Designing a minibinder against a Tat pathway signal sequence protein from Spirosoma endophyticum

How does a small helical protein hold on to a surface that mixes oily side chains with exposed backbone? The side chains favor burial, while backbone amides and carbonyls need hydrogen-bond partners once water is pushed aside. That is the problem posed by our target, a Spirosoma endophyticum protein annotated as a Tat (twin-arginine translocation) pathway signal sequence.

Here is the target: MTEYNLNKLTRRKLINLAFTSAAFLAEVTQPAFKLELYYFEGHFIEVSYRKKKPVNEAVHWQICTVNHFPDSPDNTNYLTIYLTQITLPMGKMKN

And here is the 70-residue binder we start from: MRRRLDREEYFGEGDLEDLYLELKALGKSNEEIIEEARRAVEEAVGGQDSGAAEVIRAIYRAFVEEVRRQ

Here is the predicted structure of the unmutated complex.
Amino acid sequence: MTEYNLNKLTRRKLINLAFTSAAFLAEVTQPAFKLELYYFEGHFIEVSYRKKKPVNEAVHWQICTVNHFPDSPDNTNYLTIYLTQITLPMGKMKN
Amino acid sequence: MRRRLDREEYFGEGDLEDLYLELKALGKSNEEIIEEARRAVEEAVGGQDSGAAEVIRAIYRAFVEEVRRQ
Repeated sequence: MTEYNLNKLTRRKLINLAFTSAAFLAEVTQPAFKLELYYFEGHFIEVSYRKKKPVNEAVHWQICTVNHFPDSPDNTNYLTIYLTQITLPMGKMKN
Repeated sequence: MRRRLDREEYFGEGDLEDLYLELKALGKSNEEIIEEARRAVEEAVGGQDSGAAEVIRAIYRAFVEEVRRQ
């Protein structure tokens, strides 16, 4: 009987849900973009970023999009990049 | 750094990083750490065929590659 309906959330509320309440699963970081994958009550929430250089050139990552989709066999194609290109924090540690 | 401190309790990259740091501090070998990570993943998602389970298994594969590179 319990089902969360993420379609009712605004973009800002969906981002807030991801950052405050969802479980962080995985990150993919590439030179020009970054993806974060979160999990909440049977749904994935994906936050994408791109590099931006505002006037002062201090900004590195800016949220570009946020998406969500249920964890179901019909949506496995959305997971492909996470199945092959995960970036681990340990790989960013110094020598 | 990535957020591993949310309210939803599920397995992710941060759990394996924490495990690595903890076991390294205890003097465990890389292969001991890999085996403990395998057990943790099996406990979390063993036998599940969901998309989340597949992502967690992919995290484990990446973890093994990274630990062996250390």

Nothing here has been measured at the bench; the structures and the effects on binding are all a model's predictions.

At the outset, the binder's first helix lies beside target residues Ser21 to Leu25, and its second runs from target Phe24 toward Met90. The fourth stretches from target Asp71 across a largely hydrophobic surface. We compare each candidate with the parent sequence, meaning the best design up to that point.

1. We begin with R7F, E8Q and E13T, and the candidate ranks lower. In the parent's first helix, Arg7 rests against target Ser21 and Glu8 bonds to that residue's backbone. Binder Glu13, in the second helix, hydrogen-bonds to the backbone of target Leu25 and Glu27. None of the replacements keeps a lasting contact, the binder shifts, and its Tyr10 leaves target Leu25 and Tyr39. We cannot say which substitution starts the slide.

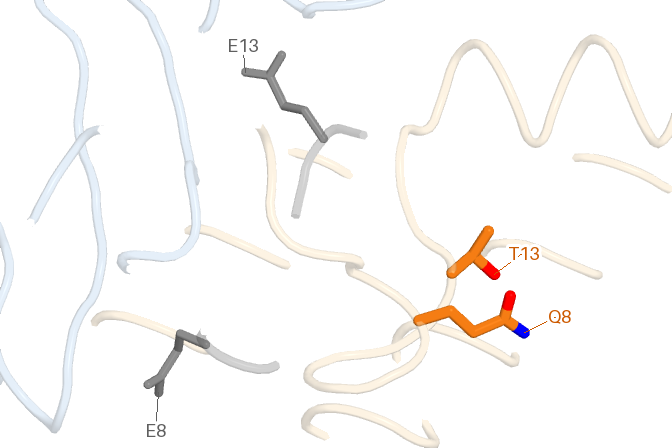
E13T and E8Q, with the old binder overlaid on the new pose, old side chains in gray and new in orange; target residues, blue in close-ups, are here too distant to draw. Throughout, dashed lines are the polar contacts of just the one model drawn; some don't hold up in repeat predictions, and the text doesn't count them.

2. G12M, I59M and R69L together are predicted to be strongly deleterious. In the parent, loop residue Gly12 grazes target Phe24 and Leu25, Ile59 in the fourth helix sits against target Ala26 and Ile86, and Arg69 has no regular partner. The candidate cannot be placed reliably on the target, so crowding by either methionine remains a guess.

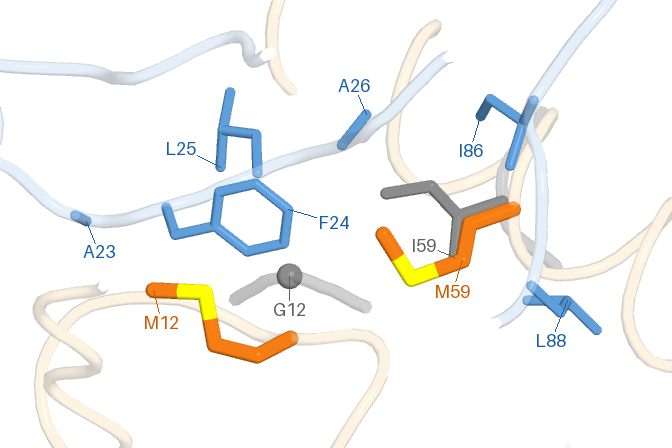
I59M and G12M, shown with target residues Ala23 to Ala26, Ile86 and Leu88.

3. With E17V and G27K, the binder is predicted to bind more tightly. Its second helix had placed Glu17 against target Pro89, and the valine now meets target Met90 and Met93. Binder position 27, in a loop, stays out of contact. Elsewhere, binder Phe63 gains target Leu88, and binder Arg7 bonds to the backbone of target Ala18. A hydrocarbon plausibly suits this nonpolar patch better than a carboxylate, though neither substitution is tested alone. Both enter the parent sequence.

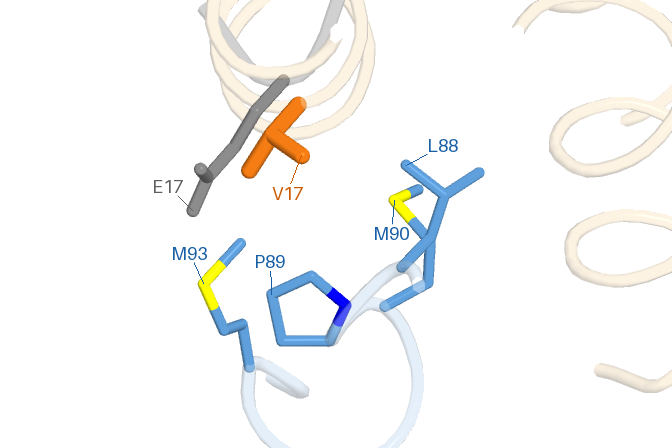
E17V beside target Leu88, Pro89, Met90 and Met93.

4. Next come R7I and G12I, which rank far lower. Binder Arg7 had bonded to the backbone of target Ala18 and Ala22, whereas isoleucine holds on to nothing, and neighboring Glu8 loses its bonds to target Ser21 and Glu41. Binder Ile12 does settle against target Phe24, and the second helix gains contact with target Lys92 and Met93. Apparently that added packing cannot make up for a loosened first helix.

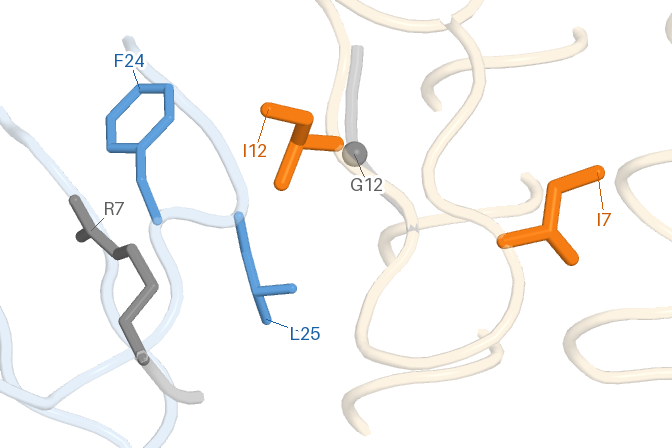
R7I and G12I near target Phe24 and Leu25, with the old binder overlaid on the new pose.

5. E13Q, on its own, is predicted to be beneficial. Like the glutamate, binder Gln13 lies against target Phe24, Ala26 and Leu88 and bonds to the backbone of target Leu25 and Glu27. But the amide removes a negative charge from beside target Glu27 and can donate hydrogen bonds, and a new one appears to the backbone of target Thr87. These changes probably outweigh the lost bond between binder Arg7 and target Ala18. We carry Gln13 forward.

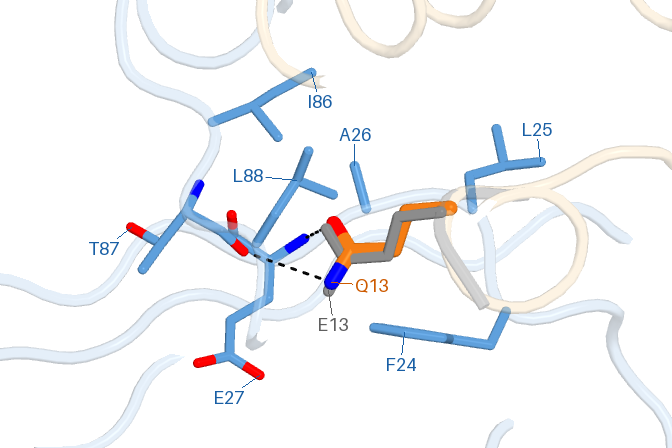
E13Q among target residues Phe24 to Glu27 and Ile86 to Leu88.

6. The candidate carrying F11V and S50D is predicted to bind much more weakly. Both positions lie in binder loops, where Phe11 only brushes target Leu25 and Ser50 only brushes target Asp71. No trustworthy arrangement emerges for the new complex. Repulsion between the aspartates or an altered loop shape is conceivable, but such light contacts do not explain the loss.

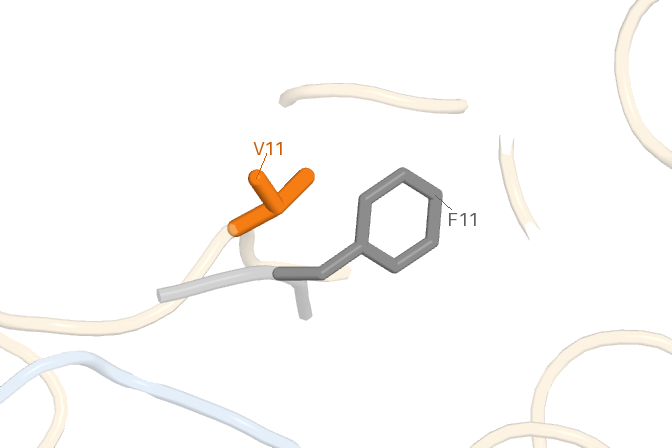
F11V, with the candidate overlaid on the earlier pose and no target residue near enough to draw.

7. Now we combine E9K, N30P and I56R, and the result ranks higher. None of the original residues is in sustained contact with the target. Afterward, Lys9 in the binder's first helix skims target Ala23 and Glu41, Arg56 in the fourth skims target Leu25, and Pro30 in the third remains uninvolved. Binder Tyr10 gains target Ala23, while binder Arg7 and Glu8 give up contacts along target Phe19 to Ser21. A positive charge near target Glu41 may help, but the credit cannot be divided. All three join the parent sequence.

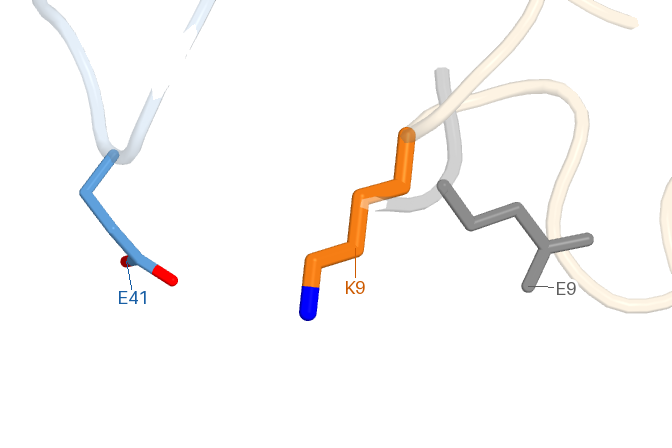
E9K alongside target Glu41.

8. Pairing G12A with A62R is predicted to be highly deleterious. In the binder's fourth helix, Ala62 had nestled against target Ile86; arginine bonds to that residue's backbone and reaches target Leu88. Binder Ala12 only grazes target Phe24. Meanwhile, binder Gln13 loses target Ala26 and its bonds to target Leu25 and Glu27. Either larger side chain could be dislodging the glutamine, a reminder to look beyond the substituted positions.

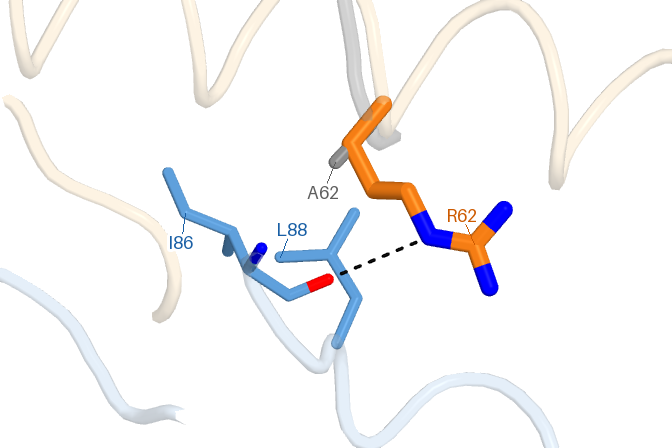
A62R with target Ile86 and Leu88.

9. Q13I alone ranks far below the parent. Binder Gln13 had linked the target strand at Leu25 and Glu27 to the target loop at Thr87. The binder now sits differently, with Ile13 against target Tyr39, Phe44, Leu88 and Met93 and its backbone bonded to target Asp71. An isoleucine side chain cannot hydrogen-bond, which suggests that the amide helps specify where the binder docks.

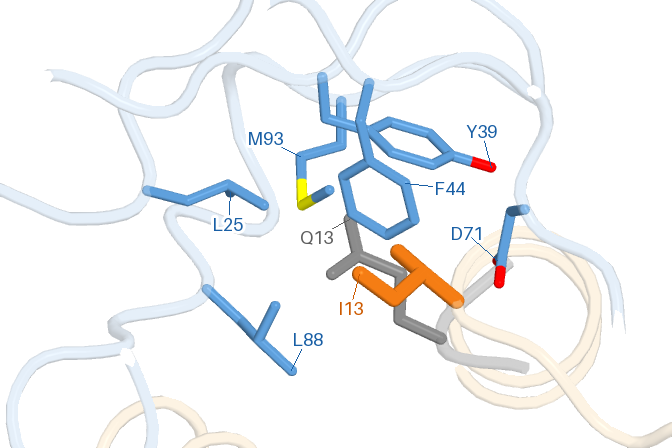
Q13I with target Leu25, Tyr39, Phe44, Asp71, Leu88 and Met93, the old binder overlaid on the new pose.

10. For K9R, Q13R and E54L, the prediction is much weaker binding. Binder positions 9 and 54 remain peripheral, near target Ala23 and Leu83 respectively. Binder Arg13, however, keeps none of the glutamine's contacts, and in the fourth helix Arg61 and Ala62 release target Leu83 and Ile86. Arginine may be too long for this niche despite the nearby target Glu27, although the other substitutions could contribute.

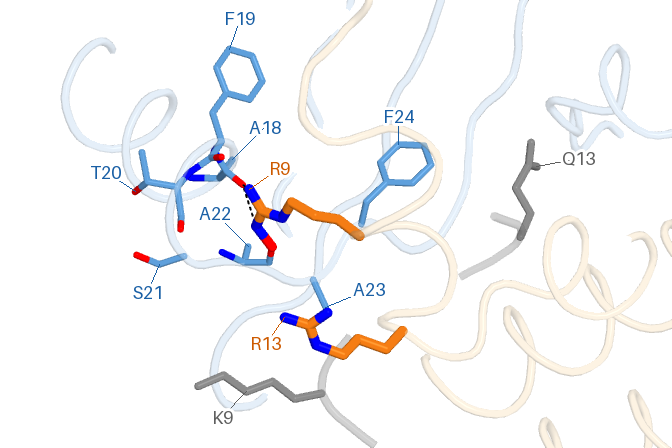
Q13R and K9R with target residues Ala18 to Phe24, the old binder overlaid on the new pose.

11. G51V, V55W and I59V, all in the fourth helix, rank much lower. In the parent, the Gly51 backbone bonds to target Asp71, Val55 fits among target Leu25, Leu37 and Leu79, and Ile59 covers target Ala26 and Ile86. The model finds no dependable placement for the candidate. Tryptophan overfilling the leucine cluster is a reasonable suspicion, but it is not tested separately.

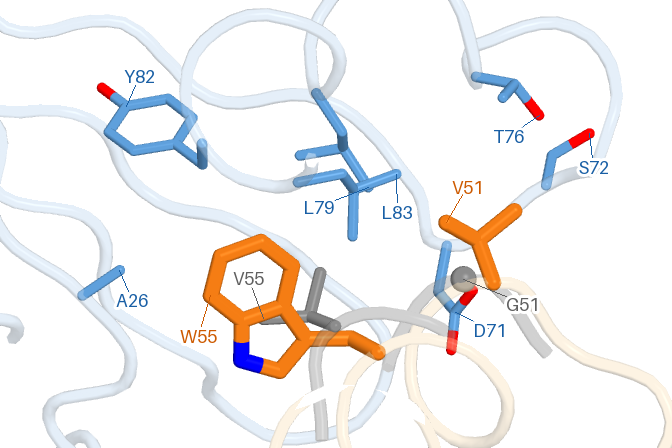
V55W and G51V with target residues including Ala26, Asp71, Leu79, Tyr82 and Leu83.

12. Y10D is predicted to be neutral. Tyr10, in the binder's first helix, leans on target Ala23, and aspartate makes only glancing contact there. The ring's packing thus seems dispensable, at least when a small polar residue takes its place. The parent sequence keeps its tyrosine.

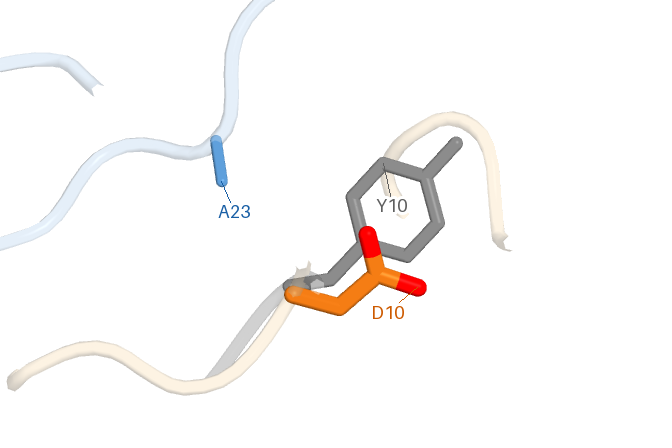
Y10D next to target Ala23.

13. With F11M and Q13M, we get a candidate that ranks far lower. Binder residue 11 loses its faint contact with target Phe24 and Leu25. Binder Met13 abandons the glutamine's hydrogen bonds and lies among target Leu25, Tyr39, Phe44, Ile86 and Met93. The binder shifts, so that target Asp71 bonds to binder Tyr10 and Met13 in place of Gly51. The resemblance to Q13I points toward the missing amide, without clearing F11M.

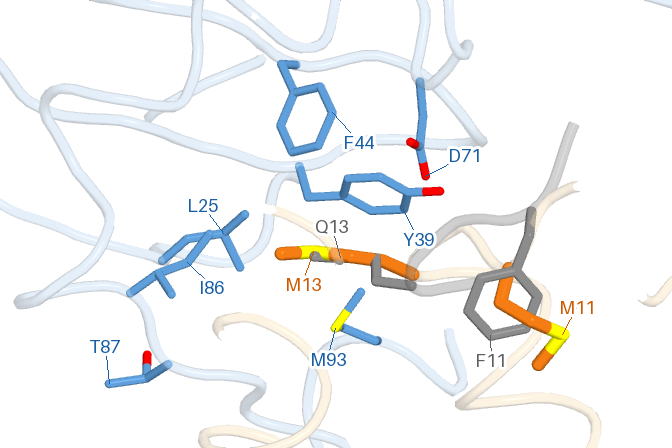
Q13M and F11M with target residues including Leu25, Tyr39, Phe44 and Asp71, the old binder overlaid on the new pose.

14. The single substitution R56Y is predicted to weaken binding greatly. Arg56, in the binder's fourth helix, hardly reaches target Leu25, while tyrosine packs against it. That looks like a gain, and the contacts leave the outcome unexplained.

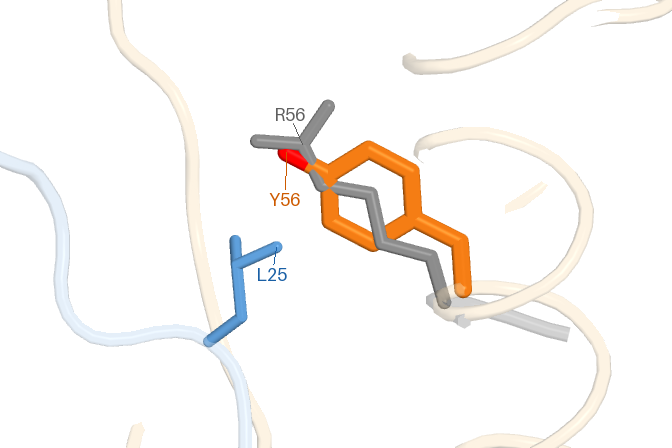
R56Y beside target Leu25.

15. Y10F is predicted to be severely deleterious. Removing the hydroxyl from binder Tyr10 leaves a ring that no longer stays against target Ala23. Yet aspartate gives up most of that contact without penalty, so lost packing is an insufficient explanation. A preference for a polar group here would fit both results, though no particular hydrogen bond confirms it.

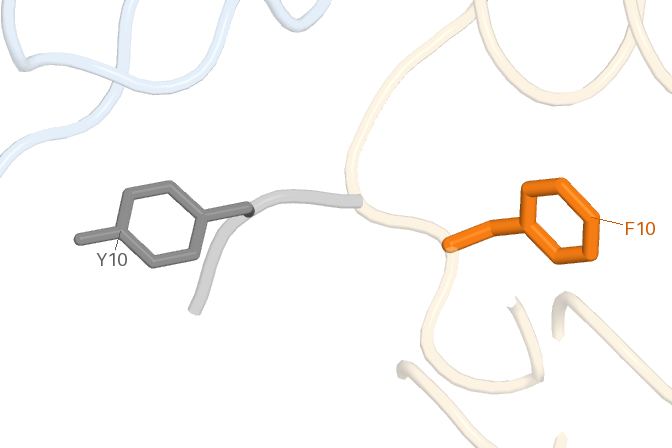
Y10F, with the old binder overlaid on the new pose and no target residue within drawing range.

16. Combining Y10F, V17M and G51P gives a far lower ranking. Binder Phe10 now contacts target Ala23, Leu25 and Tyr39, and binder Met17 extends beyond target Pro89 to Leu88 and Met93. Binder Pro51 lies against target Phe44 and Asp71 to Pro73, but proline has no backbone NH, and the glycine's bond to Asp71 is gone. Binder Arg61 and Phe63 also lose target Leu83 and Leu88, respectively. These losses may matter, but Y10F is already very costly alone.

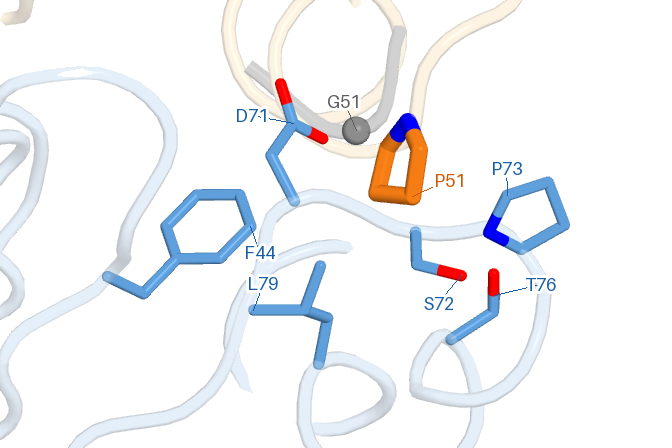
G51P with target Phe44, Asp71, Ser72, Pro73, Thr76 and Leu79.

17. A58S, F63D and E66S yield a candidate predicted to bind far more weakly. Along the parent's fourth helix, Ala58 meets target Leu83, Phe63 covers target Leu88 and Met90, and Glu66 also rests on Met90. The new complex has no reliable structure to inspect. Putting a carboxylate on that oily surface is the likeliest problem, though the serines may share the responsibility.

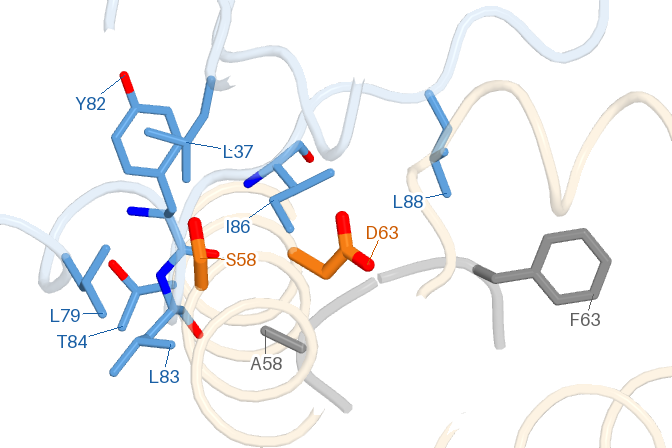
F63D and A58S with target residues including Leu79, Leu83, Ile86 and Leu88, the candidate overlaid on the earlier pose.

The best design overall is candidate 7, which carries E9K, E13Q, E17V, G27K, N30P and I56R. It ranks far above the starting design, and its interface is predicted with confidence.

Its sequence is: MRRRLDREKYFGQGDLVDLYLELKALKKSPEEIIEEARRAVEEAVGGQDSGAAEVRRAIYRAFVEEVRRQ

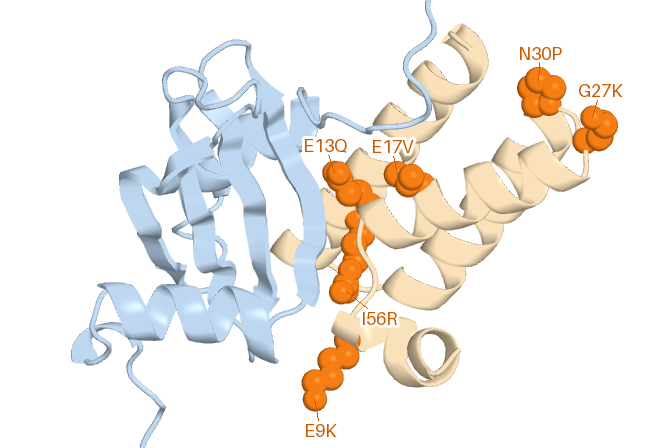
The whole final complex, with the target in pale blue, the binder in pale orange and side chains that differ from the start as orange spheres.

So what does this target want? The predictions favor glutamine at binder position 13, a neutral amide that packs among target Phe24, Ala26 and Leu88 while the residue bonds to the backbone of target Leu25, Glu27 and Thr87. They favor keeping small binder residues, Gly51 and Ala52, whose backbone can meet target Asp71. Along the fourth helix, they favor compact nonpolar side chains at 55, 58, 59 and 62 against the target's leucines and Ile86, followed by Phe63 over target Leu88 and Met90. Binder Val17 and Tyr20 add cover for target Pro89 and Met90. Apart from position 13, these preferences rest on modelled contacts and grouped substitutions.

The predictions argue against hydrophobic residues at binder position 13, phenylalanine at 10 and tyrosine at 56. More tentatively, they disfavor enlarging binder Gly12, Gly51 or Val55, or placing charge on the fourth helix's nonpolar face. Above all, they disfavor trading hydrogen bonds to the target's backbone around Leu25 and Glu27 for extra hydrophobic contact.